Student: The target is the mitochondrial DExH-box ATP-dependent RNA helicase DExH16 (SUV3) from Arabidopsis thaliana.

Target sequence: LVEDILKVTGDDVEVHTYERLSPLVPLKVPVSSVSSIKTGDCLVTFSRKDIYAYKKTIERAGKHLCSVVYGSLPPETRTAQATRFNDETNDFDVLVASDAIGMGLNLNISRIIFSTLQKYDGSETRDLTVSEIKQIAGRAGRFQSKFPIGEVTCLHKEDLPLLHSSLKSPSPILERAGLFPTFDLLS

Starting nanobody sequence: DVQLVESGGGLVQPGGSLRLSCAASGFTFSEYDVGWFRQAPGKEREFIGAISWSGYDTYYAVSEKGRFTISRDNSKNTLYLQMNSLRPEDTAVYYCAAGEYPDTLDFEYDYWGQGTLVTVSS

A model of the two together, with the target as the first chain:
Amino acid sequence: LVEDILKVTGDDVEVHTYERLSPLVPLKVPVSSVSSIKTGDCLVTFSRKDIYAYKKTIERAGKHLCSVVYGSLPPETRTAQATRFNDETNDFDVLVASDAIGMGLNLNISRIIFSTLQKYDGSETRDLTVSEIKQIAGRAGRFQSKFPIGEVTCLHKEDLPLLHSSLKSPSPILERAGLFPTFDLLS
Amino acid sequence: DVQLVESGGGLVQPGGSLRLSCAASGFTFSEYDVGWFRQAPGKEREFIGAISWSGYDTYYAVSEKGRFTISRDNSKNTLYLQMNSLRPEDTAVYYCAAGEYPDTLDFEYDYWGQGTLVTVSS
């Protein structure tokens, strides 16, 4: 999967196309059950209530503990959560997070799992844009890391067509400034 | 039925320490996330911190960083708040609360205690 990045300078818009350094593999099978959660998974959702509900559900199954990351966490807390998730010596090996997972954090994510492809944006519930889906999915896998090949899927089979079509679409050309990480979740 | 009862409040000098307890009954304490709030006269209720149902996660308000420690003992159905280096601005009624997840927003908590008064003055 190729991610396109646009950087806007003061005078001109430069269009740059960048290839991922590590592959991203869209999976054909959803994660329909807590029993299919595995080490290195990041379950993405878009409300604080859902983050903690999924965390509790996963932890009660008894095989994983979850770190959490979302935009309204204090920066020190987000860093501590990320550090704990990356630490191979403990059981906090699953992440439940919003699209804030790109907020300057080093996260060793093996597989991104979308709980939904819709979000509440402060005024309405809407589908994620192609750009949002690509940016979130692109957090899986990392060059020179524990998980050099990233995987992405959904909780629900019904979301897979939109996920797959979005990952194949070209990124919109941006005529305005946008540097990574480019999304913040406002809660 | 459901009860949360705070205790341990009182008068303490600036720089002193105090340990608050919150005894829970009438629900399965070990299944709830729990937190501490406080309210000074004429002010809105303020989040202090929270601890997850399992006790593995603690969350603190930035303003209380390093001075307060939250813990829980699920075998005794009790939540604790250890407060150190107390200041006059810590004077407030302190409340414990239980809910589905740790939150800084008071309306997200289902059950509340009656509060215990902490007064910090010389």
């Amino acid at each position: 999967l190729v991610e396109d990045i646009l950087k806007v300078t003061g005078d001109d818009v430069e269009v740059h196309t960048y290839e991922r350094l590590s592959p991203l593999v869209p999976l054909k099978v959803p994660v329909s059950s807590v029993s299919s959660i595995k080490t290195g998974d990041c379950l993405v959702t878009f409300s604080r209530k859902d983050i903690y509900a999924y965390k509790k559900t996963i932890e009660r199954a008894g095989k994983h503990l979850c770190s959490v990351v979302y935009g309204s966490l204090p920066p020190e807390t987000r860093t501590a959560q990320a550090t704990r998730f990356n630490d191979e010596t403990n059981d906090f090996d699953v992440l439940v997070a919003s699209d804030a997972i790109g907020m300057g954090l080093n996260l060793n994510i093996s597989r991104i799992i979308f709980s939904t492809l819709q979000k509440y944006d402060g005024s309405e519930t809407r589908d994620l844009t192609v750009s949002e889906i690509k940016q979130i999915a692109g957090r899986a896998g990392r060059f020179q890391s524990k998980f050099p090949i990233g995987e992405v899927t959904c909780l629900h089979k019904e979301d897979l067509p939109l996920l797959h079509s979005s990952l194949k679409s070209p990124s919109p050309i941006l005529e305005r400034a946008g540097l990574f990480p480019t999304f913040d979740l406002l809660s | 039925d459901v009860q949360l009862v705070e205790s341990g409040g009182g008068l303490v000098q600036p720089g002193g320490s105090l340990r608050l307890s919150c005894a829970a009954s009438g629900f399965t304490f070990s299944e709830y996330d729990v937190g501490w709030f406080r309210q000074a006269p004429g002010k809105e209720r303020e989040f202090i911190g929270a601890i997850s149902w399992s006790g593995y996660d603690t969350y603190y308000a930035v303003s209380e960083k390093g001075r307060f420690t939250i813990s829980r003992d699920n075998s005794k159905n009790t939540l604790y708040l250890q407060m150190n280096s107390l200041r006059p601005e810590d004077t407030a009624v302190y409340y414990c609360a239980a809910g589905e997840y740790p939150d800084t927003l008071d309306f997200e908590y289902d059950y509340w205690g009656q509060g215990t008064l902490v007064t910090v003055s010389s």

Every structure and outcome here comes from computational prediction, not from an assay.

What does the first trial, P102S/L105Y in the binder's CDR3, do?

Tutor: It is predicted to leave binding just as poor. Neither the starting design nor this variant can be placed reliably on the target, so there are no contacts to compare. The start remains the incumbent, the design on which the next trial builds.

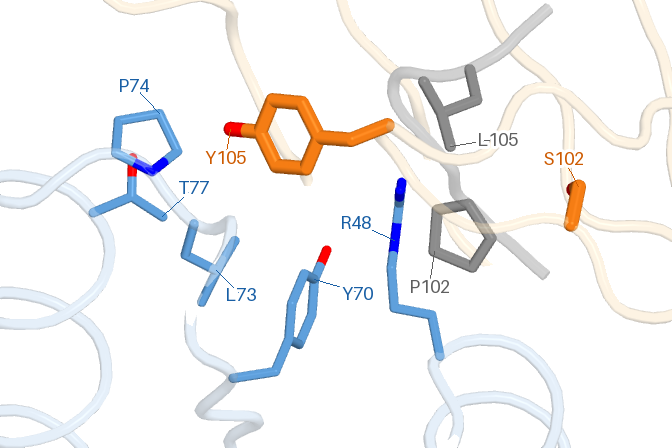
P102S/L105Y near target R48, Y70, L73 and P74, with the old binder laid onto the new pose, old side chains gray, new ones orange and target residues blue. In every panel, a dashed line is a polar contact in that particular model; the text goes by what most predictions agree on, which may be fewer bonds.

Student: What about P102S/T104W?

Tutor: No gain in affinity is expected. Removing the rigid proline and adding a large indole to CDR3 still leaves the binding mode uncertain, and the incumbent stays.

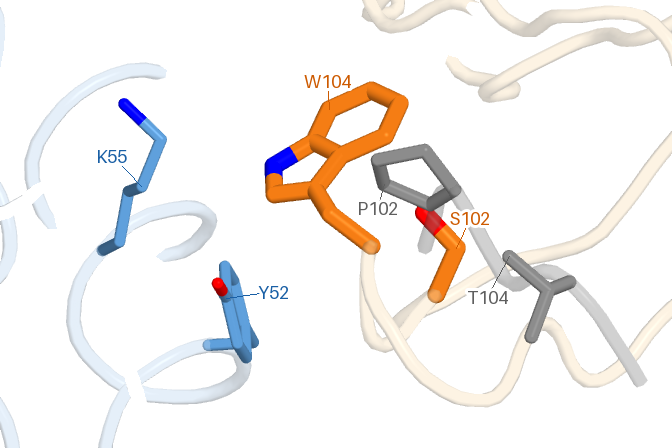
P102S/T104W near target Y52 and K55, with the old binder laid onto the new pose.

Student: And P102S/T104Y?

Tutor: Predicted binding is again equally poor, with no dependable placement before or after. This variant nevertheless becomes the incumbent, so S102 and Y104 carry forward.

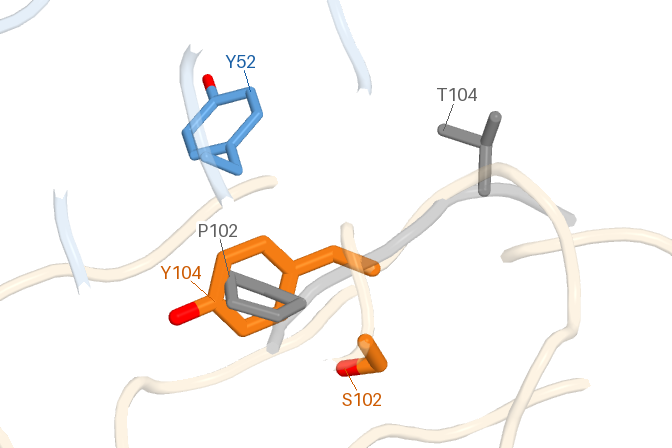
P102S/T104Y near target Y52, with the old binder laid onto the new pose.

Student: What happens with D57Y in CDR2?

Tutor: Expected affinity stays as low as before. Exchanging a negative charge for an aromatic ring yields no trustworthy complex, and the binder keeps D57.

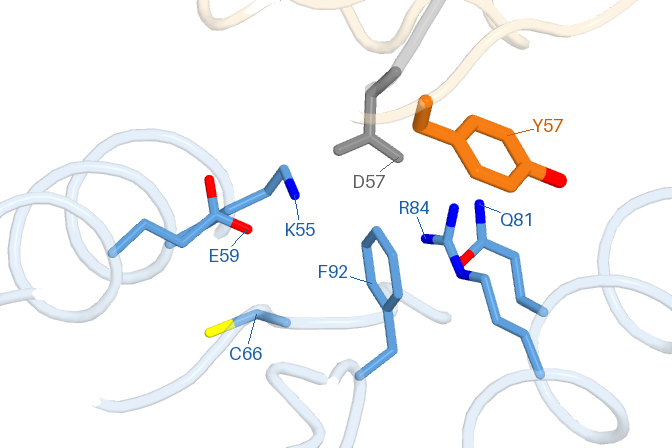
D57Y with target K55, E59, R84 and F92.

Student: How does Y56H/Y59W, also in CDR2, fare?

Tutor: This pair is predicted to improve binding, and both mutations are kept. The nanobody now has a defined placement, with its H56 against target L65 and its W59 grazing target Y52 and K55. Both new side chains retain a flat ring suited to packing, but their separate contributions are unknown.

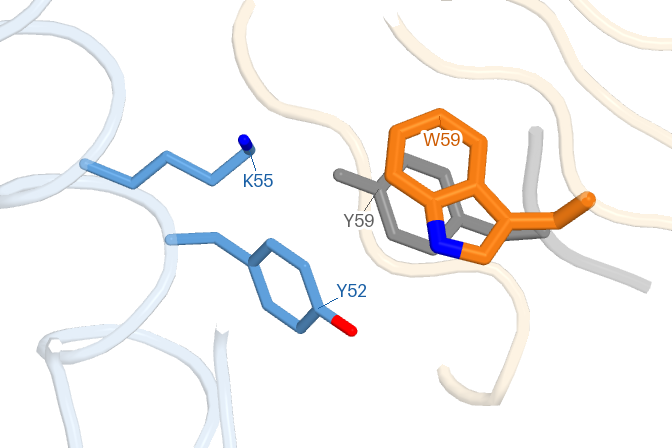
Y59W with target Y52 and K55.

Student: The next trial spans CDR2 and CDR3: H56V/D57V/Y101S/L105W. What follows?

Tutor: It is expected to reduce affinity sharply, and it is discarded. In the incumbent, binder D57 forms salt bridges with target K55 and R84 and rests on F92, though it lies near the like charge of target E59. Binder H56 meets target L65, binder L105 meets target Y70, and binder Y101 brushes target Y52 and K56. The variant has no reliable placement at all. Valine cannot replace those salt bridges, which is a plausible cause, but any of the four mutations could contribute.

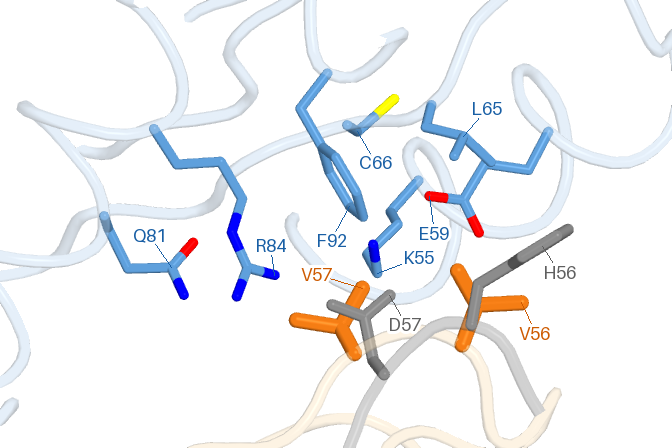
H56V/D57V with target K55, E59, L65, R84 and F92.

Student: What of S30D/H56R/Y104F/Y109S, across all three CDRs?

Tutor: These are expected to enhance affinity greatly, giving a new incumbent. Binder Y104 only skims target Y52, whereas F104 lies against Y52 and V68 and makes a backbone hydrogen bond with Y52. Binder R56 keeps the contact with target L65, and binder positions 30 and 109 have no lasting contact before or after. A salt bridge from binder D33 to target K56 is lost. Better seating of the ring at 104 may outweigh that loss, though the trial does not show which mutation brings it about.

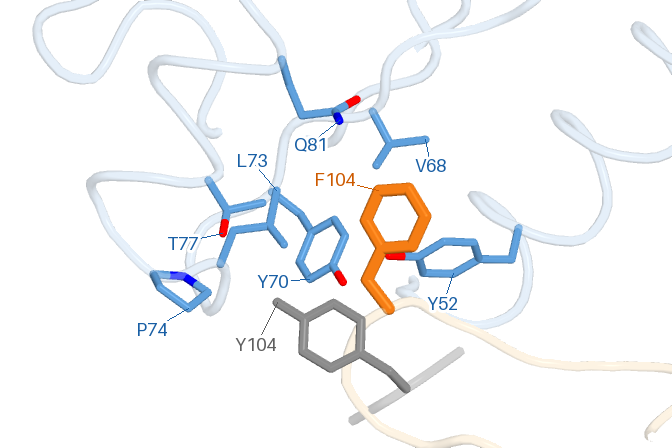
Y104F with target Y52, V68, Y70 and Q81.

Student: And if the binder then takes R56E/F104M?

Tutor: That is predicted to impair binding severely, so the incumbent stands. The placement becomes uncertain, leaving no dependable counterpart to binder R56 on target L65 or binder F104 on target Y52 and V68. Flexible methionine may be a poor substitute for a flat ring, and the charge reversal at 56 may also hurt.

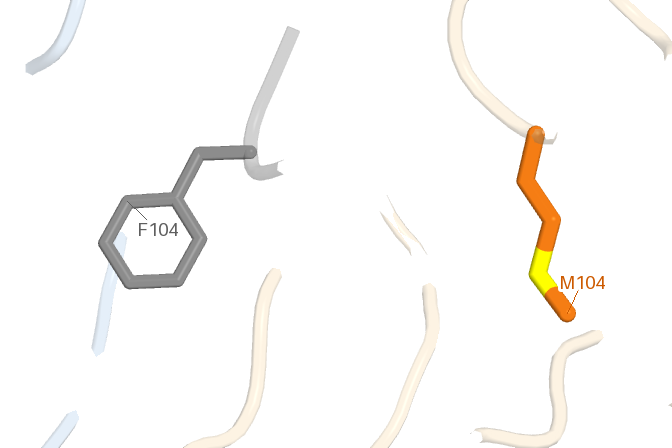
F104M, with the old binder laid onto the new pose and no target residue close enough to draw.

Student: What does D30S/R56Y do?

Tutor: Affinity is expected to stay about the same, and the incumbent is retained. Binder position 30 still has no stable partner, and tyrosine at 56 leans on target L65 as arginine does. That leucine seems to accept either a ring or the hydrocarbon stem of arginine.

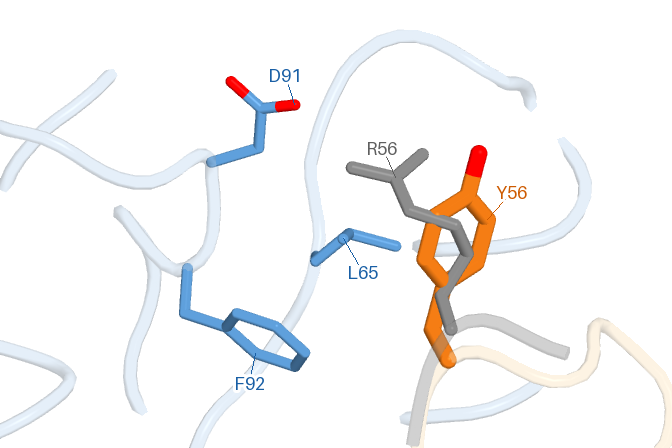
R56Y with target L65, D91 and F92.

Student: How about G55R/R56H/F104Y?

Tutor: The combination is predicted to improve binding slightly, and it carries forward. Binder Y104 preserves the phenylalanine's contacts with target Y52 and V68, while adding packing against Q81 and a hydrogen bond to R84. Binder H56 stays on target L65, and position 55 has no persistent contact as glycine or arginine. The tyrosine hydroxyl offers a reasonable explanation, although it is not tested alone.

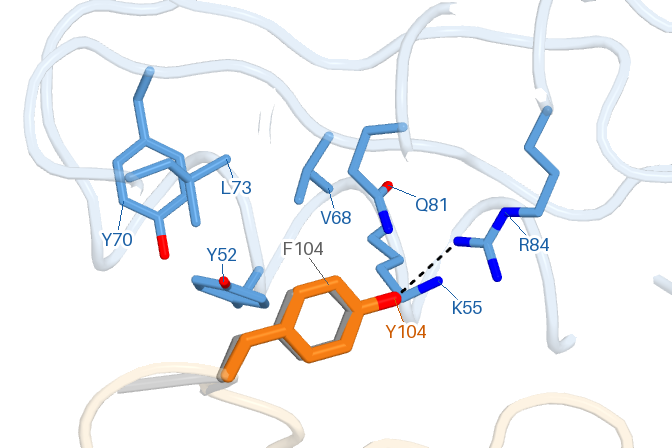
F104Y with target Y52, V68, Q81 and R84.

Student: What comes of S52Q/H56R in CDR2?

Tutor: It is expected to reduce affinity and is dropped. Binder Q52 gains a hydrogen bond to target E59 where serine has no regular partner, and binder R56 adds a salt bridge with target D91 to the L65 contact. Elsewhere, binder Y101 gains packing against target K56, but binder E31 loses its backbone hydrogen bond to that lysine, and binder L105 loses touch with target S72. The local gains do not explain the result; perhaps the longer glutamine shifts the neighboring loops.

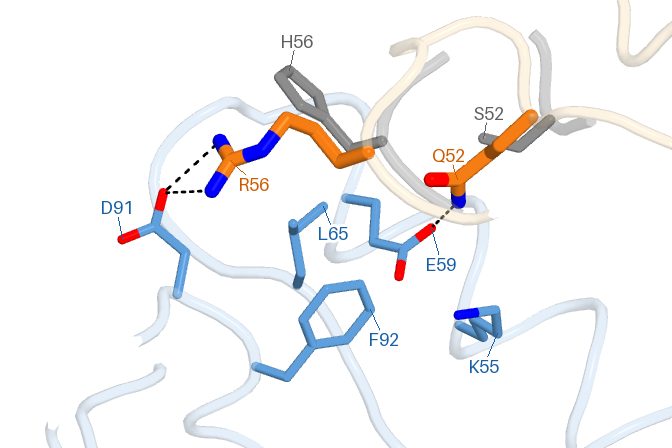
S52Q/H56R with target E59, L65 and D91.

Student: And the single CDR3 mutation D103Y?

Tutor: By itself it is predicted to impair binding greatly, so D103 stays. The aspartate forms a salt bridge with target R48 and sits against Y52. Tyrosine touches target R48, K49 and Y52 but cannot pair charges. Binder Y104 also trades its packing on target Y52 and V68 for contacts with Y70 and L73, binder Y101 picks up target K49, and binder W53 comes off target E59. The lost charge and the rearrangement probably cost more than the new packing returns.

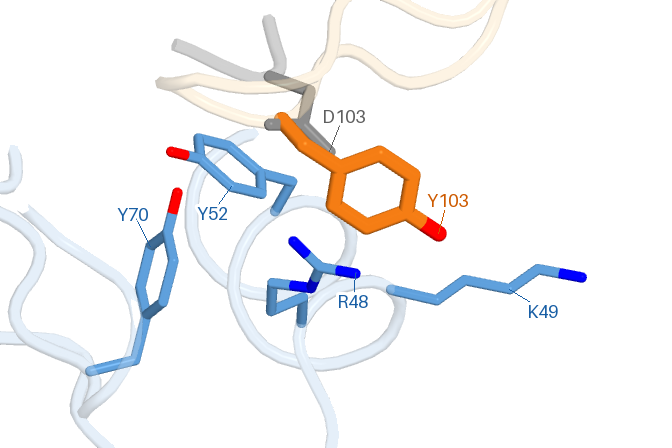
D103Y with target R48, K49, Y52 and Y70.

Student: What about S54H/H56R/V62K, in CDR2 and the framework?

Tutor: Together they are expected to enhance affinity, and all three join the incumbent. Binder S54 has no lasting contact, whereas H54 hydrogen bonds to target E59 and nestles against E59 and L65. Binder R56 keeps target L65, adds F92 and forms a salt bridge with D91. V62K removes a faint contact with target E76. Binder D103 also gains packing against target R48, while binder L105 loses target S72. The CDR2 pair plausibly suits this mixed acidic and hydrophobic patch. Since H56R appears here too, S52Q becomes the likelier cause of the earlier setback with S52Q/H56R.

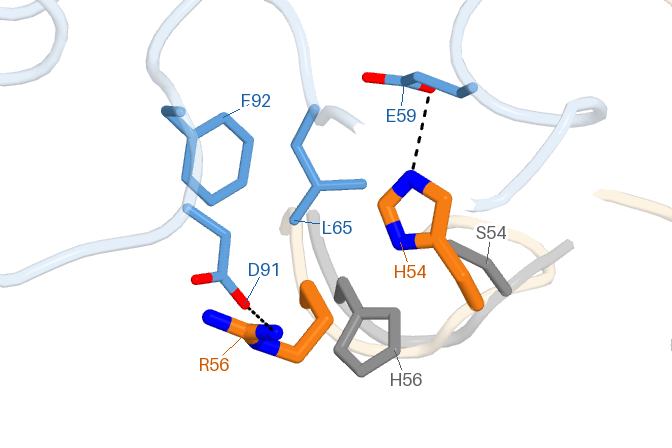
S54H/H56R with target E59, L65, D91 and F92.

Student: What does the binder mutation S52Y do alone?

Tutor: It is predicted to impair binding severely and is rejected. The serine makes no consistent target contact, yet with tyrosine the nanobody can no longer be placed reliably. Taken with the glutamine variant, this suggests that the position has little room for a larger side chain.

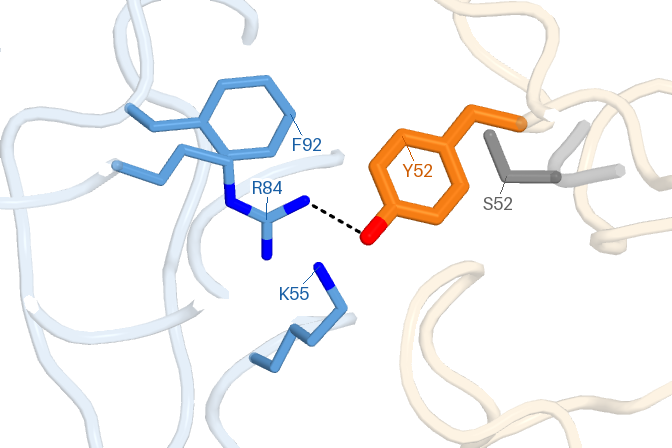
S52Y with target K55, R84 and F92.

Student: And R55G/K62V/G99S, in CDR2, the framework and CDR3?

Tutor: This set is expected to reduce affinity, so the incumbent holds. Binder positions 55 and 62 have no stable contacts either way, and S99 adds only a glancing touch on target K56 that glycine lacks. These contacts do not account for the decline.

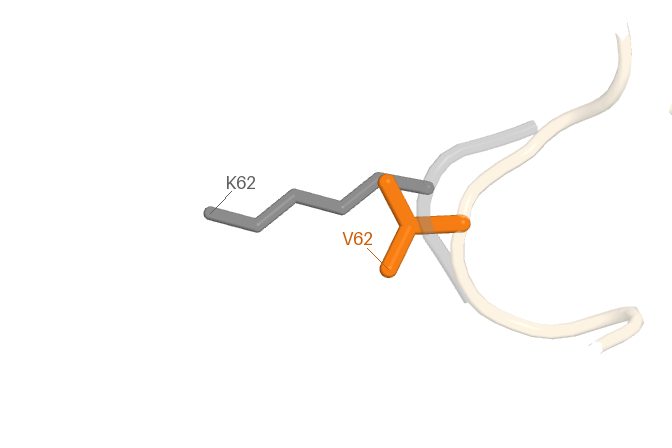
K62V, with no target residue close enough to draw.

Student: Which design is best overall?

Tutor: It is the incumbent formed by S54H/H56R/V62K. Relative to the start it carries S30D/S54H/G55R/Y56R/Y59W/V62K/P102S/T104Y/Y109S, which together are predicted to improve binding greatly and give a confidently modelled interface.

Final sequence: DVQLVESGGGLVQPGGSLRLSCAASGFTFDEYDVGWFRQAPGKEREFIGAISWHRRDTWYAKSEKGRFTISRDNSKNTLYLQMNSLRPEDTAVYYCAAGEYSDYLDFESDYWGQGTLVTVSS

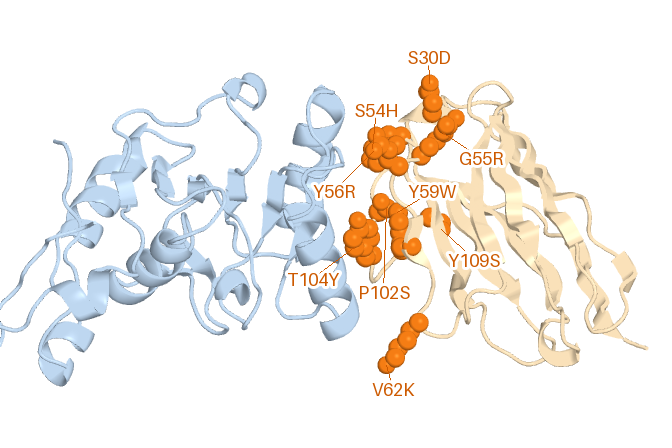
The whole final complex, with the target pale blue, the binder pale orange and side chains that differ from the start as orange spheres.

Student: So what does this target want from a binder?

Tutor: The predictions favor acidic side chains facing its basic residues: binder D57 with target K55 and R84, and binder D103 with target R48. The evidence is most direct for D103.

In CDR3 they also favor an aromatic ring at 104 against target Y52 and V68, with tyrosine adding a hydrogen bond to R84. Beside it, the binder's hydrophobic L105 covers target R48, Y70, L73 and P74.

In CDR2, the favored design sets W53 against target E59 and R60, and a hydrogen-bonding ring, H54, against target E59 and L65. Binder position 56 accepts several side chains that pack, with arginine also reaching target D91 and F92. Backbone hydrogen bonds join binder E31 to target R60 and binder E100 to target K56.

The predictions argue against enlarging binder S52 or trading D103 for a bulky neutral ring. Less certainly, because those mutations come in groups, they also disfavor removing the charge at binder position 57, placing an acid at 56 or giving up the ring at 104.